Scientist: The patch of target that the binder covers is built from loops, with part of a helix and some strands beside them, and it mixes greasy side chains with acidic ones. The target is a tRNA-splicing endonuclease subunit Sen15 domain-containing protein from Glossina, perhaps only one domain of it. The binder is a nanobody, and I number both chains sequentially from the first residue shown.

Target sequence: MNFITMLKDFQSMGCTDQSKCAVACRVYMDLVEDKRYTDIKKIFDENLNIIYLKSQFSTTGLVTILPTLDCQEVDFQLIEQLQSKNENKSLTLAICDTSSNILYYKLTNGFVEKT
Starting nanobody, our first template: DVQLVESGGGLVQAGGSLRVSCAASGRTSSIAQMGWFRQAPGKEREFVAAIILIIDRTYYADSVKGRFTISRDSAKNTVYLQMNSLKPEDTAVYYCAASRTLTIRRVESALAWGYWGQGTQVTVSS

In silico complex, binder last:
Amino acid sequence: MNFITMLKDFQSMGCTDQSKCAVACRVYMDLVEDKRYTDIKKIFDENLNIIYLKSQFSTTGLVTILPTLDCQEVDFQLIEQLQSKNENKSLTLAICDTSSNILYYKLTNGFVEKT
Amino acid sequence: DVQLVESGGGLVQAGGSLRVSCAASGRTSSIAQMGWFRQAPGKEREFVAAIILIIDRTYYADSVKGRFTISRDSAKNTVYLQMNSLKPEDTAVYYCAASRTLTIRRVESALAWGYWGQGTQVTVSS
């Protein structure tokens, strides 16, 4: 699988942010080629202006993956909106550093509002 | 919209231990990360420790690594800084900070943090 060819695929989805396209492409190729996932769906959410990935495990259900750069600021409200759109199913943050290394973090609970 | 209140500061002898707390209130469900900074007289505010709540990762300044531990109790909307093996140079006002955004490579920068407490004094006597 060629990165440039796959990057064009991501760029055609409607997202104009080239760094979002690039990091999503890098994470997609890691999942497909290195981790051998076979059912990764690419999704552009135009309202949230994000690209995210969904995979289905044959026995465990869907995993939603949000690609991001480690230098990028990510608003937690955006993460909550994405979780709500995916029926609060498992969300994983894929963080890519400047050396293209990717670490995957399953999200945990933050604080709760009291009032 | 987010309020932070520190507590637990005080006077302690060198080599001693102290635990400071920071309770968050208001729109706390939107907080992505919490941290501690400190400011000694005549010096700039410096990073001490941070916890990224939603991925459960911690970061420490080199000067405190191995001596200080940041932790949280999410049911109480509170973070803690356990300070062991205290030195006179740890004397400072300790500030709690919070952010709505993940700023992993920028956690040590005070500019990456949007909410601040009023501070609690920690004094370490020789």
């Amino acid at each position: 699988m060629n990165f440039i060819t796959m990057l064009k695929d991501f760029q055609s989805m409607g997202c104009t942010d080239q760094s979002k396209c690039a990091v999503a492409c890098r994470v997609y190729m890691d999942l497909v080629e290195d981790k051998r996932y076979t059912d990764i769906k690419k999704i552009f959410d135009e309202n949230l202006n994000i690209i995210y990935l969904k995979s289905q495990f044959s026995t465990t259900g869907l995993v939603t993956i949000l690609p991001t750069l480690d230098c990028q600021e990510v608003d937690f409200q955006l993460i909550e909106q994405l979780q709500s759109k995916n029926e609060n199913k498992s969300l994983t943050l894929a963080i890519c550093d400047t050396s293209s290394n990717i670490l995957y973090y399953k999200l945990t609970n933050g604080f709760v509002e009291k009032t | 919209d987010v309020q932070l209140v520190e507590s637990g500061g005080g006077l302690v002898q060198a080599g001693g231990s102290l635990r400071v707390s920071c309770a968050a209130s208001g729109r706390t469900s939107s907080i992505a990360q919490m941290g501690w900074f400190r400011q000694a007289p005549g010096k700039e505010r410096e990073f001490v420790a941070a916890i990224i709540l939603i991925i459960d990762r911690t970061y420490y300044a080199d000067s405190v690594k191995g001596r200080f531990t940041i932790s949280r109790d999410s049911a109480k909307n509170t973070v803690y800084l356990q300070m062991n093996s205290l030195k006179p140079e740890d004397t400072a006002v300790y500030y709690c900070a919070a952010s709505r955004t993940l700023t992993i490579r920028r956690v040590e920068s005070a500019l990456a943090w949007g909410y601040w407490g009023q501070g609690t004094q920690v004094t370490v006597s020789s």

What holds the two together?

Colleague: Everything I can say comes from computation: structures are modelled and effects are read from interface scores, with no experiment behind them. In the model, the target's F111 is a hub, touched by A24, T28, I31, M34, L53, S74 and N77 of the binder. In CDR2, the backbone of I54 hydrogen-bonds to T108. In CDR3, the backbones of R100 and L102 pair with F76 and V74, while R105 and R106 form salt bridges with D70 and E73.

Scientist: The first round puts a charge late in CDR3: A to R at position 112. What happens?

Colleague: Predicted binding is about the same, so the template stays. A112 has no steady target contact, whereas R112 forms a salt bridge with the target's E73. Meanwhile T101, L102 and T103 lose some packing on D75, V74 and E73. The likely reading is that gain and loss cancel, especially as R106 already pairs with E73.

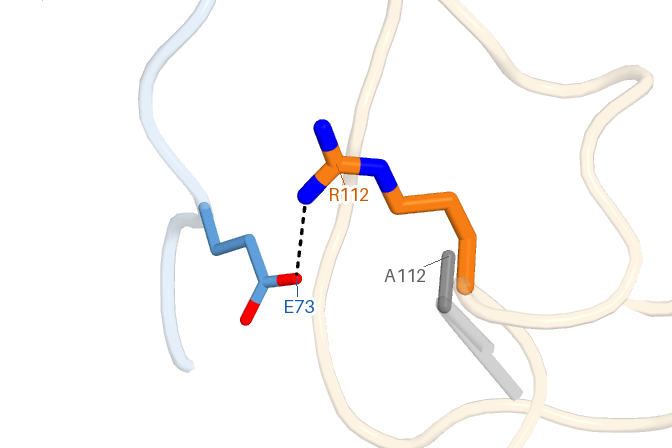
A to R at position 112 of the binder, with the old side chain in gray, the new one in orange and the target's E73 in blue. Only one of the repeated predictions is pictured each time, with dashes for its possible hydrogen bonds; the text follows the consensus of the predictions, so the two can differ.

Scientist: Next is CDR1, with R to K at position 27.

Colleague: The modelled interaction is essentially unchanged, and the template remains. Both side chains only graze the target's E113. Each is positively charged, so a near-neutral result is unsurprising.

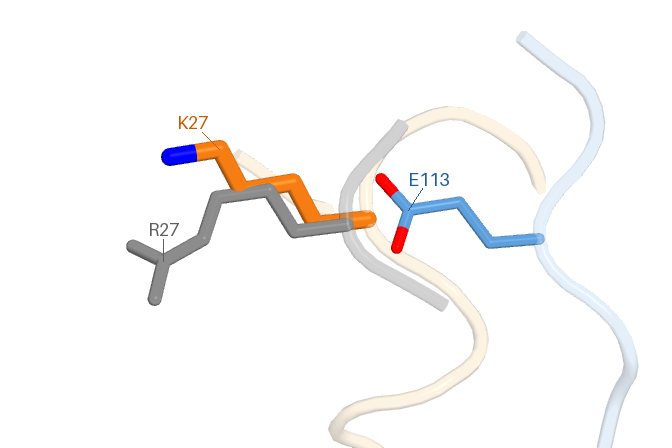
R to K at position 27 of the binder, beside the target's E113.

Scientist: Now three replacements at once: T to E at position 28 in CDR1, D to E at 56 in CDR2, and R to K at 105 in CDR3.

Colleague: Together they make a poorer predicted binder, and the template is kept. The variant has no reliable modelled pose, so only the old contacts can guide us. T28 packs against F111 and its side chain hydrogen-bonds to the backbone of V112; R105 packs on D70 and C71 and bridges to D70; D56 makes only a slight contact with T108. One possible factor is the negative charge that E28 brings close to the target's E113, but the round cannot separate the three.

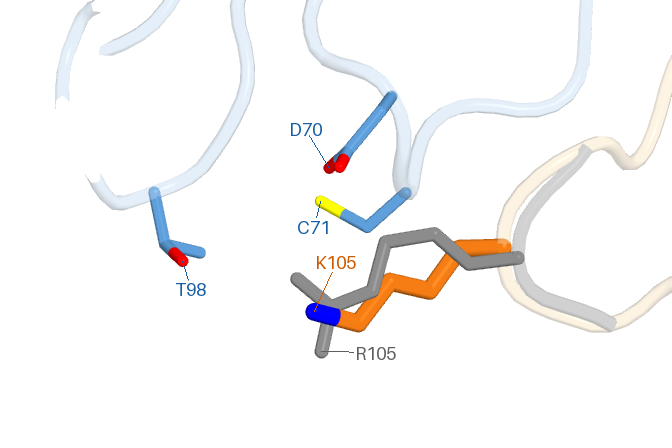
R to K at position 105 of the binder, with the target's D70, C71 and T98.

Scientist: Another trio: S to N at position 29 and I to L at 31, both in CDR1, with R to Y at 57 in CDR2.

Colleague: This set is predicted to impair binding, so nothing carries forward. In the template S29 packs on E113, I31 on F111, and R57 both packs on and hydrogen-bonds to Y105. The variant's own pose is too uncertain to show which of these contacts suffers, and the cause stays open.

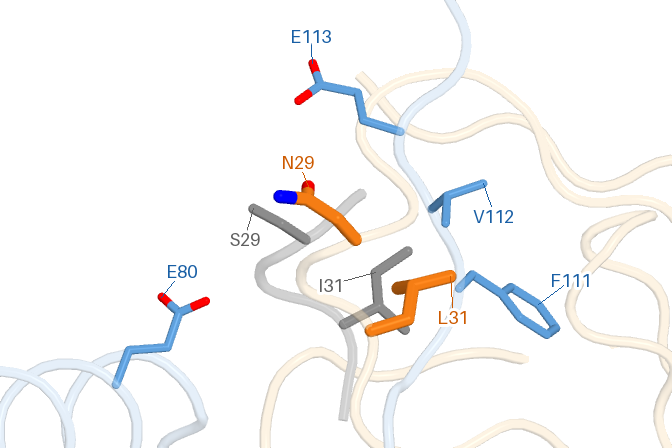
S to N at position 29 and I to L at 31 of the binder, with the target's E80, F111, V112 and E113.

Scientist: Back to CDR3, with R to S at position 100, L to F at 102 and R to N at 106.

Colleague: Expected affinity hardly moves, and the template holds its place. S100 loses the backbone bond to F76, and N106 loses the salt bridge with E73. On the other side, F102 keeps its backbone bond and packing with V74 and reaches L93, while T101 gains a hydrogen bond to E73. These changes plausibly offset one another.

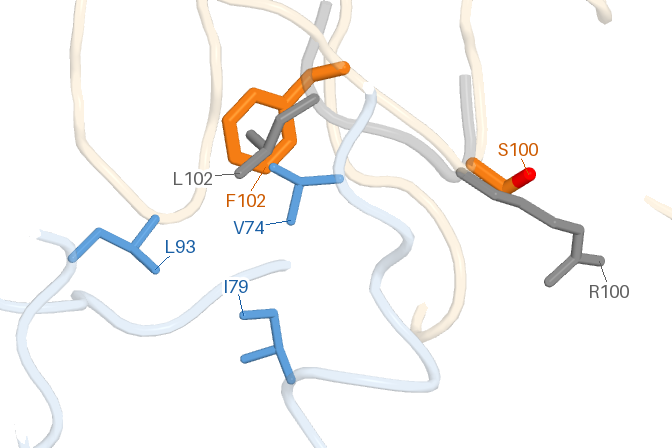
R to S at position 100 and L to F at 102 of the binder, with the target's V74, I79 and L93.

Scientist: A single replacement in CDR3: I to K at position 104.

Colleague: The modelled interaction gets far weaker, and the template stands. I104 packs against the target's I95. No trustworthy pose exists for K104, but a charged side chain is probably a bad match for that greasy neighbour.

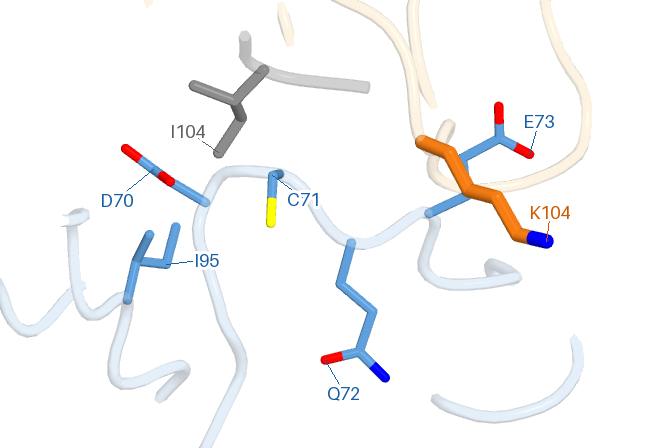
I to K at position 104 of the binder, laid onto the earlier design's pose, with the target's D70, C71, Q72, E73 and I95.

Scientist: One replacement in each loop: M to N at position 34, I to Y at 54 and L to R at 102.

Colleague: The trio is expected to reduce affinity sharply, so it is dropped. In the template M34 packs on F111, I54 on F76 and L107, and L102 on V74. All three replacements put a more polar side chain where a greasy one sits, which may be the shared problem, though the new pose is unreliable and the blame can't be divided.

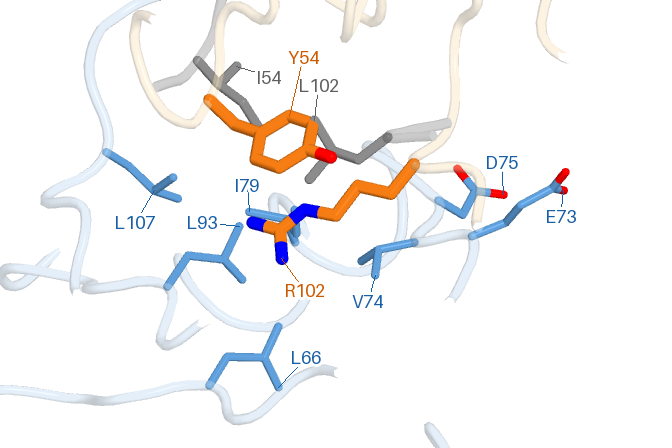
I to Y at position 54 and L to R at 102 of the binder, laid onto the earlier design's pose, with the target's L66, E73, V74, D75, I79, L93 and L107.

Scientist: What about R to T at position 106 in CDR3, on its own?

Colleague: It makes no real difference to predicted binding, and the template is unchanged. R106 has a salt bridge with E73; T106 has no steady contact at all. That bridge therefore seems to contribute little, perhaps because it sits in a water-exposed spot.

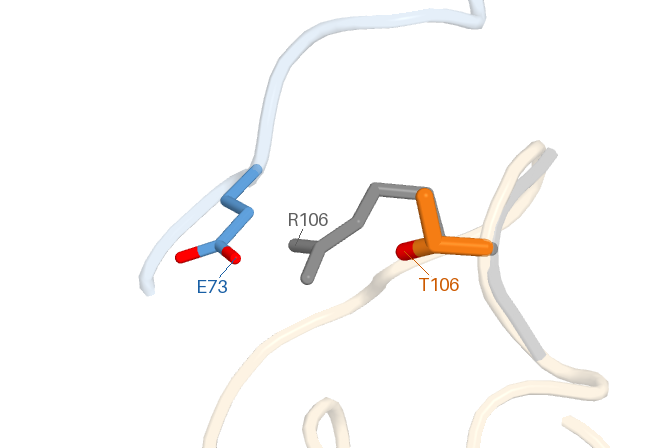
R to T at position 106 of the binder, beside the target's E73.

Scientist: In CDR1, A to L at position 32?

Colleague: This is a far better predicted binder, and L32 enters the template. A32 touches only F76, while L32 packs on D75, F76 and I79. The larger greasy side chain probably fills space that alanine leaves empty. I54 gives up its contact with F76, but S30 picks one up. As the only replacement in the round, it earns the credit.

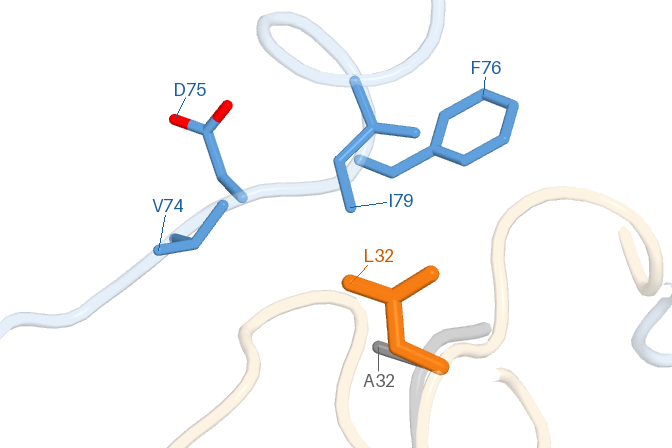
A to L at position 32 of the binder, with the target's V74, D75, F76 and I79.

Scientist: With L32 in place, the next round takes T to Q at position 28, R to Y at 57 and R to K at 100.

Colleague: The combination is a poorer predicted binder, and the template stays put. Q28 retains the contacts with F111 and V112, and K100 retains the backbone bond to F76. Y57 still packs on Y105 but loses the hydrogen bond. That is the one visible loss, yet it doesn't prove position 57 responsible.

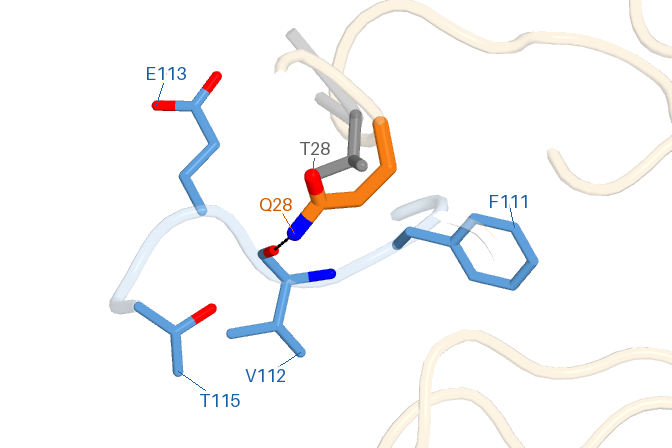
T to Q at position 28 of the binder, with the target's F111, V112, E113 and T115.

Scientist: And M to S at position 34 in CDR1?

Colleague: Predicted binding stays level, so M34 remains. S34 scarcely reaches F111, where M34 packs. V79 of the binder now packs there instead, which may compensate.

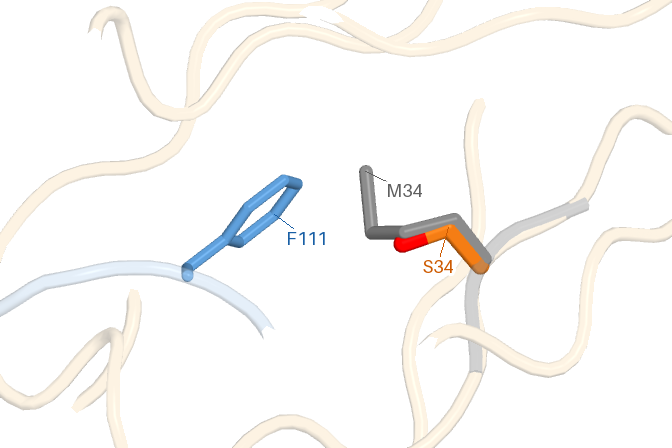
M to S at position 34 of the binder, beside the target's F111.

Scientist: Three neighbours in CDR3 now: T to S at position 101, L to Y at 102 and I to V at 104.

Colleague: Together they are predicted to improve binding, and all three join the template. S101 adds a hydrogen bond to E73, Y102 keeps its hold on V74, and V104 still packs on I95 while its backbone bonds to D70. R106 loses its bridge to E73, and L32 its contact with I79. The added hydrogen bonds may help, but the credit is shared.

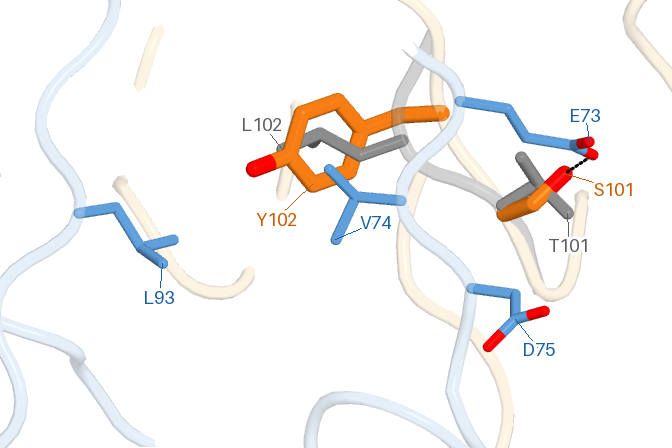
T to S at position 101 and L to Y at 102 of the binder, with the target's E73, V74, D75 and L93.

Scientist: From there, R to H at position 57, Y to F at 102 and E to R at 108.

Colleague: The modelled interaction gets stronger again, and the template takes all three. H57 still packs on Y105 without the hydrogen bond. F102 keeps V74 and adds L93, a plausible gain for a purely greasy ring. R108, like E108, has no steady target contact. No single replacement can be credited.

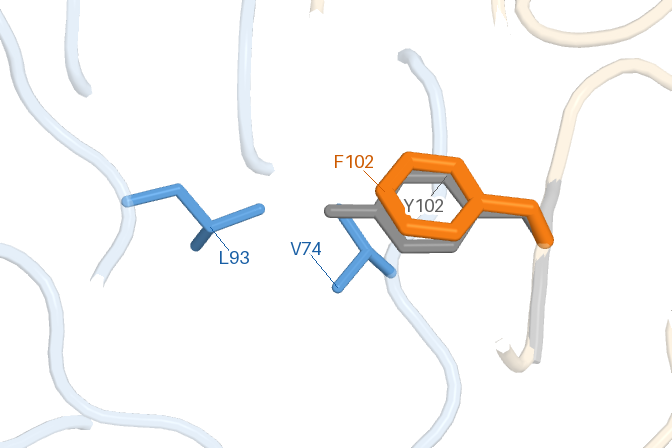
Y to F at position 102 of the binder, with the target's V74 and L93.

Scientist: Next, H to M at position 57, F to W at 102 and R to Y at 105.

Colleague: Affinity is expected to fall steeply, so the template is retained. M57 still packs on Y105. W102 keeps the backbone bond to V74 but packs on L93 and I95 instead of V74's side. Y105 still touches D70 and C71 but loses both the salt bridge and the backbone bond to D70. Losing arginine's charge beside an aspartate is a likely contributor, not an isolated cause.

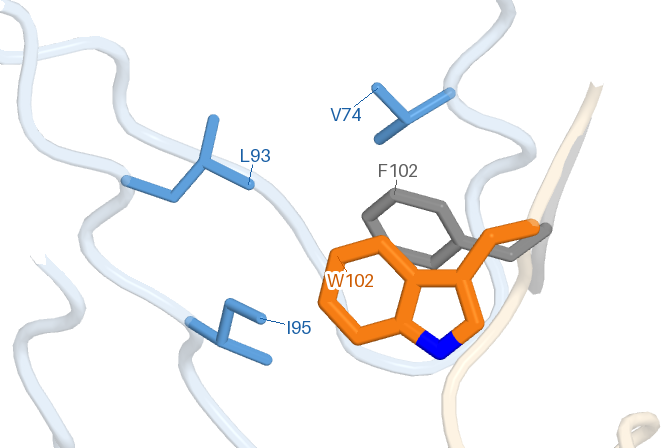
F to W at position 102 of the binder, with the target's V74, L93 and I95.

Scientist: Position 104 once more, this time V to H.

Colleague: It is a far poorer predicted binder, and V104 stays. The listed contacts, with D70 and I95, are the same before and after, so they don't explain the drop. A polar ring next to greasy I95 may be the difficulty.

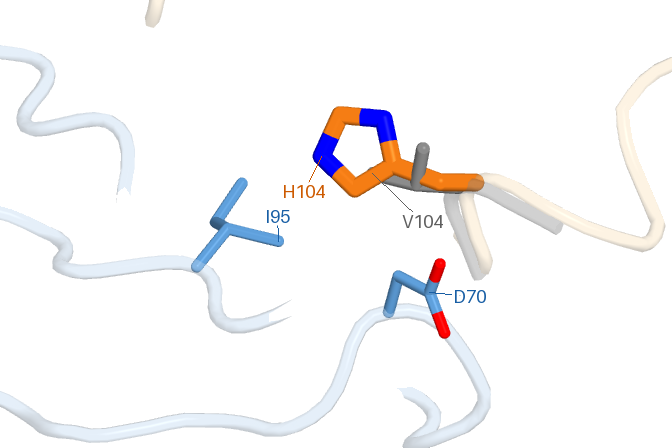
V to H at position 104 of the binder, with the target's D70 and I95.

Scientist: Then R to P at position 27, L to Y at 32 and I to L at 54.

Colleague: This trio is predicted to impair binding severely, leaving the template as it is. P27 loses the faint touch on E113, and L54 loses I79 but keeps L107 and the T108 backbone bonds. Y32 even regains I79. The contacts show only modest losses, so the size of the fall is largely unexplained.

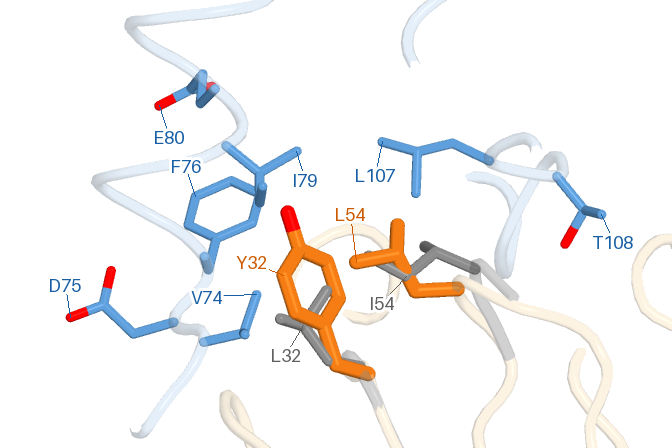
L to Y at position 32 and I to L at 54 of the binder, with the target's V74, D75, F76, I79, E80, L107 and T108.

Scientist: Which design leads, then?

Colleague: The template after the 57, 102 and 108 round. It carries L32, H57, S101, F102, V104 and R108, and is a far better predicted binder than the starting nanobody.

Final nanobody: DVQLVESGGGLVQAGGSLRVSCAASGRTSSILQMGWFRQAPGKEREFVAAIILIIDHTYYADSVKGRFTISRDSAKNTVYLQMNSLKPEDTAVYYCAASRSFTVRRVRSALAWGYWGQGTQVTVSS

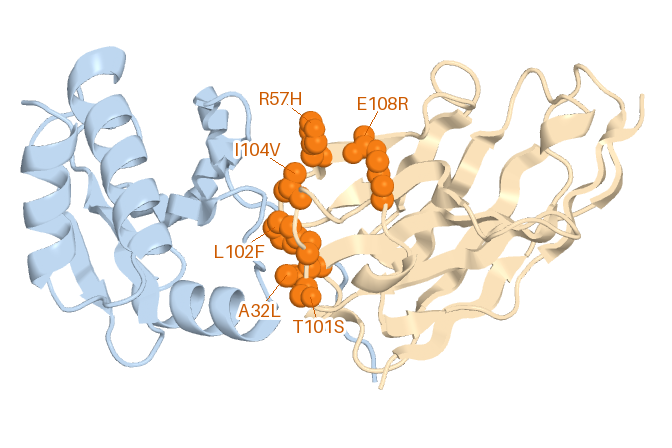
The whole final complex, with the target in pale blue, the binder in pale orange and the side chains that differ from the start as orange spheres.

Scientist: So what does this target want from a binder?

Colleague: The predictions favor a greasy side chain at 32, against F76; leucine over alanine is the clearest gain. Position 104 wants a compact greasy residue near I95: isoleucine and valine both serve, while lysine and histidine, each tested alone, cost a great deal. At 102, F suits V74 and L93, and R and W appear only in weakened combinations.

Keep R105 for D70, T28 for F111 and V112, and I54 for L107 and T108; every replacement there falls in a weakened group, so that advice is cautious. At 57, histidine is acceptable in company, whereas tyrosine sits in two weakened groups and methionine in one.

Don't count on extra charge aimed at E73: gaining a bridge from 112 or losing the one from 106 changes little. Above all, avoid polar or charged side chains at 104.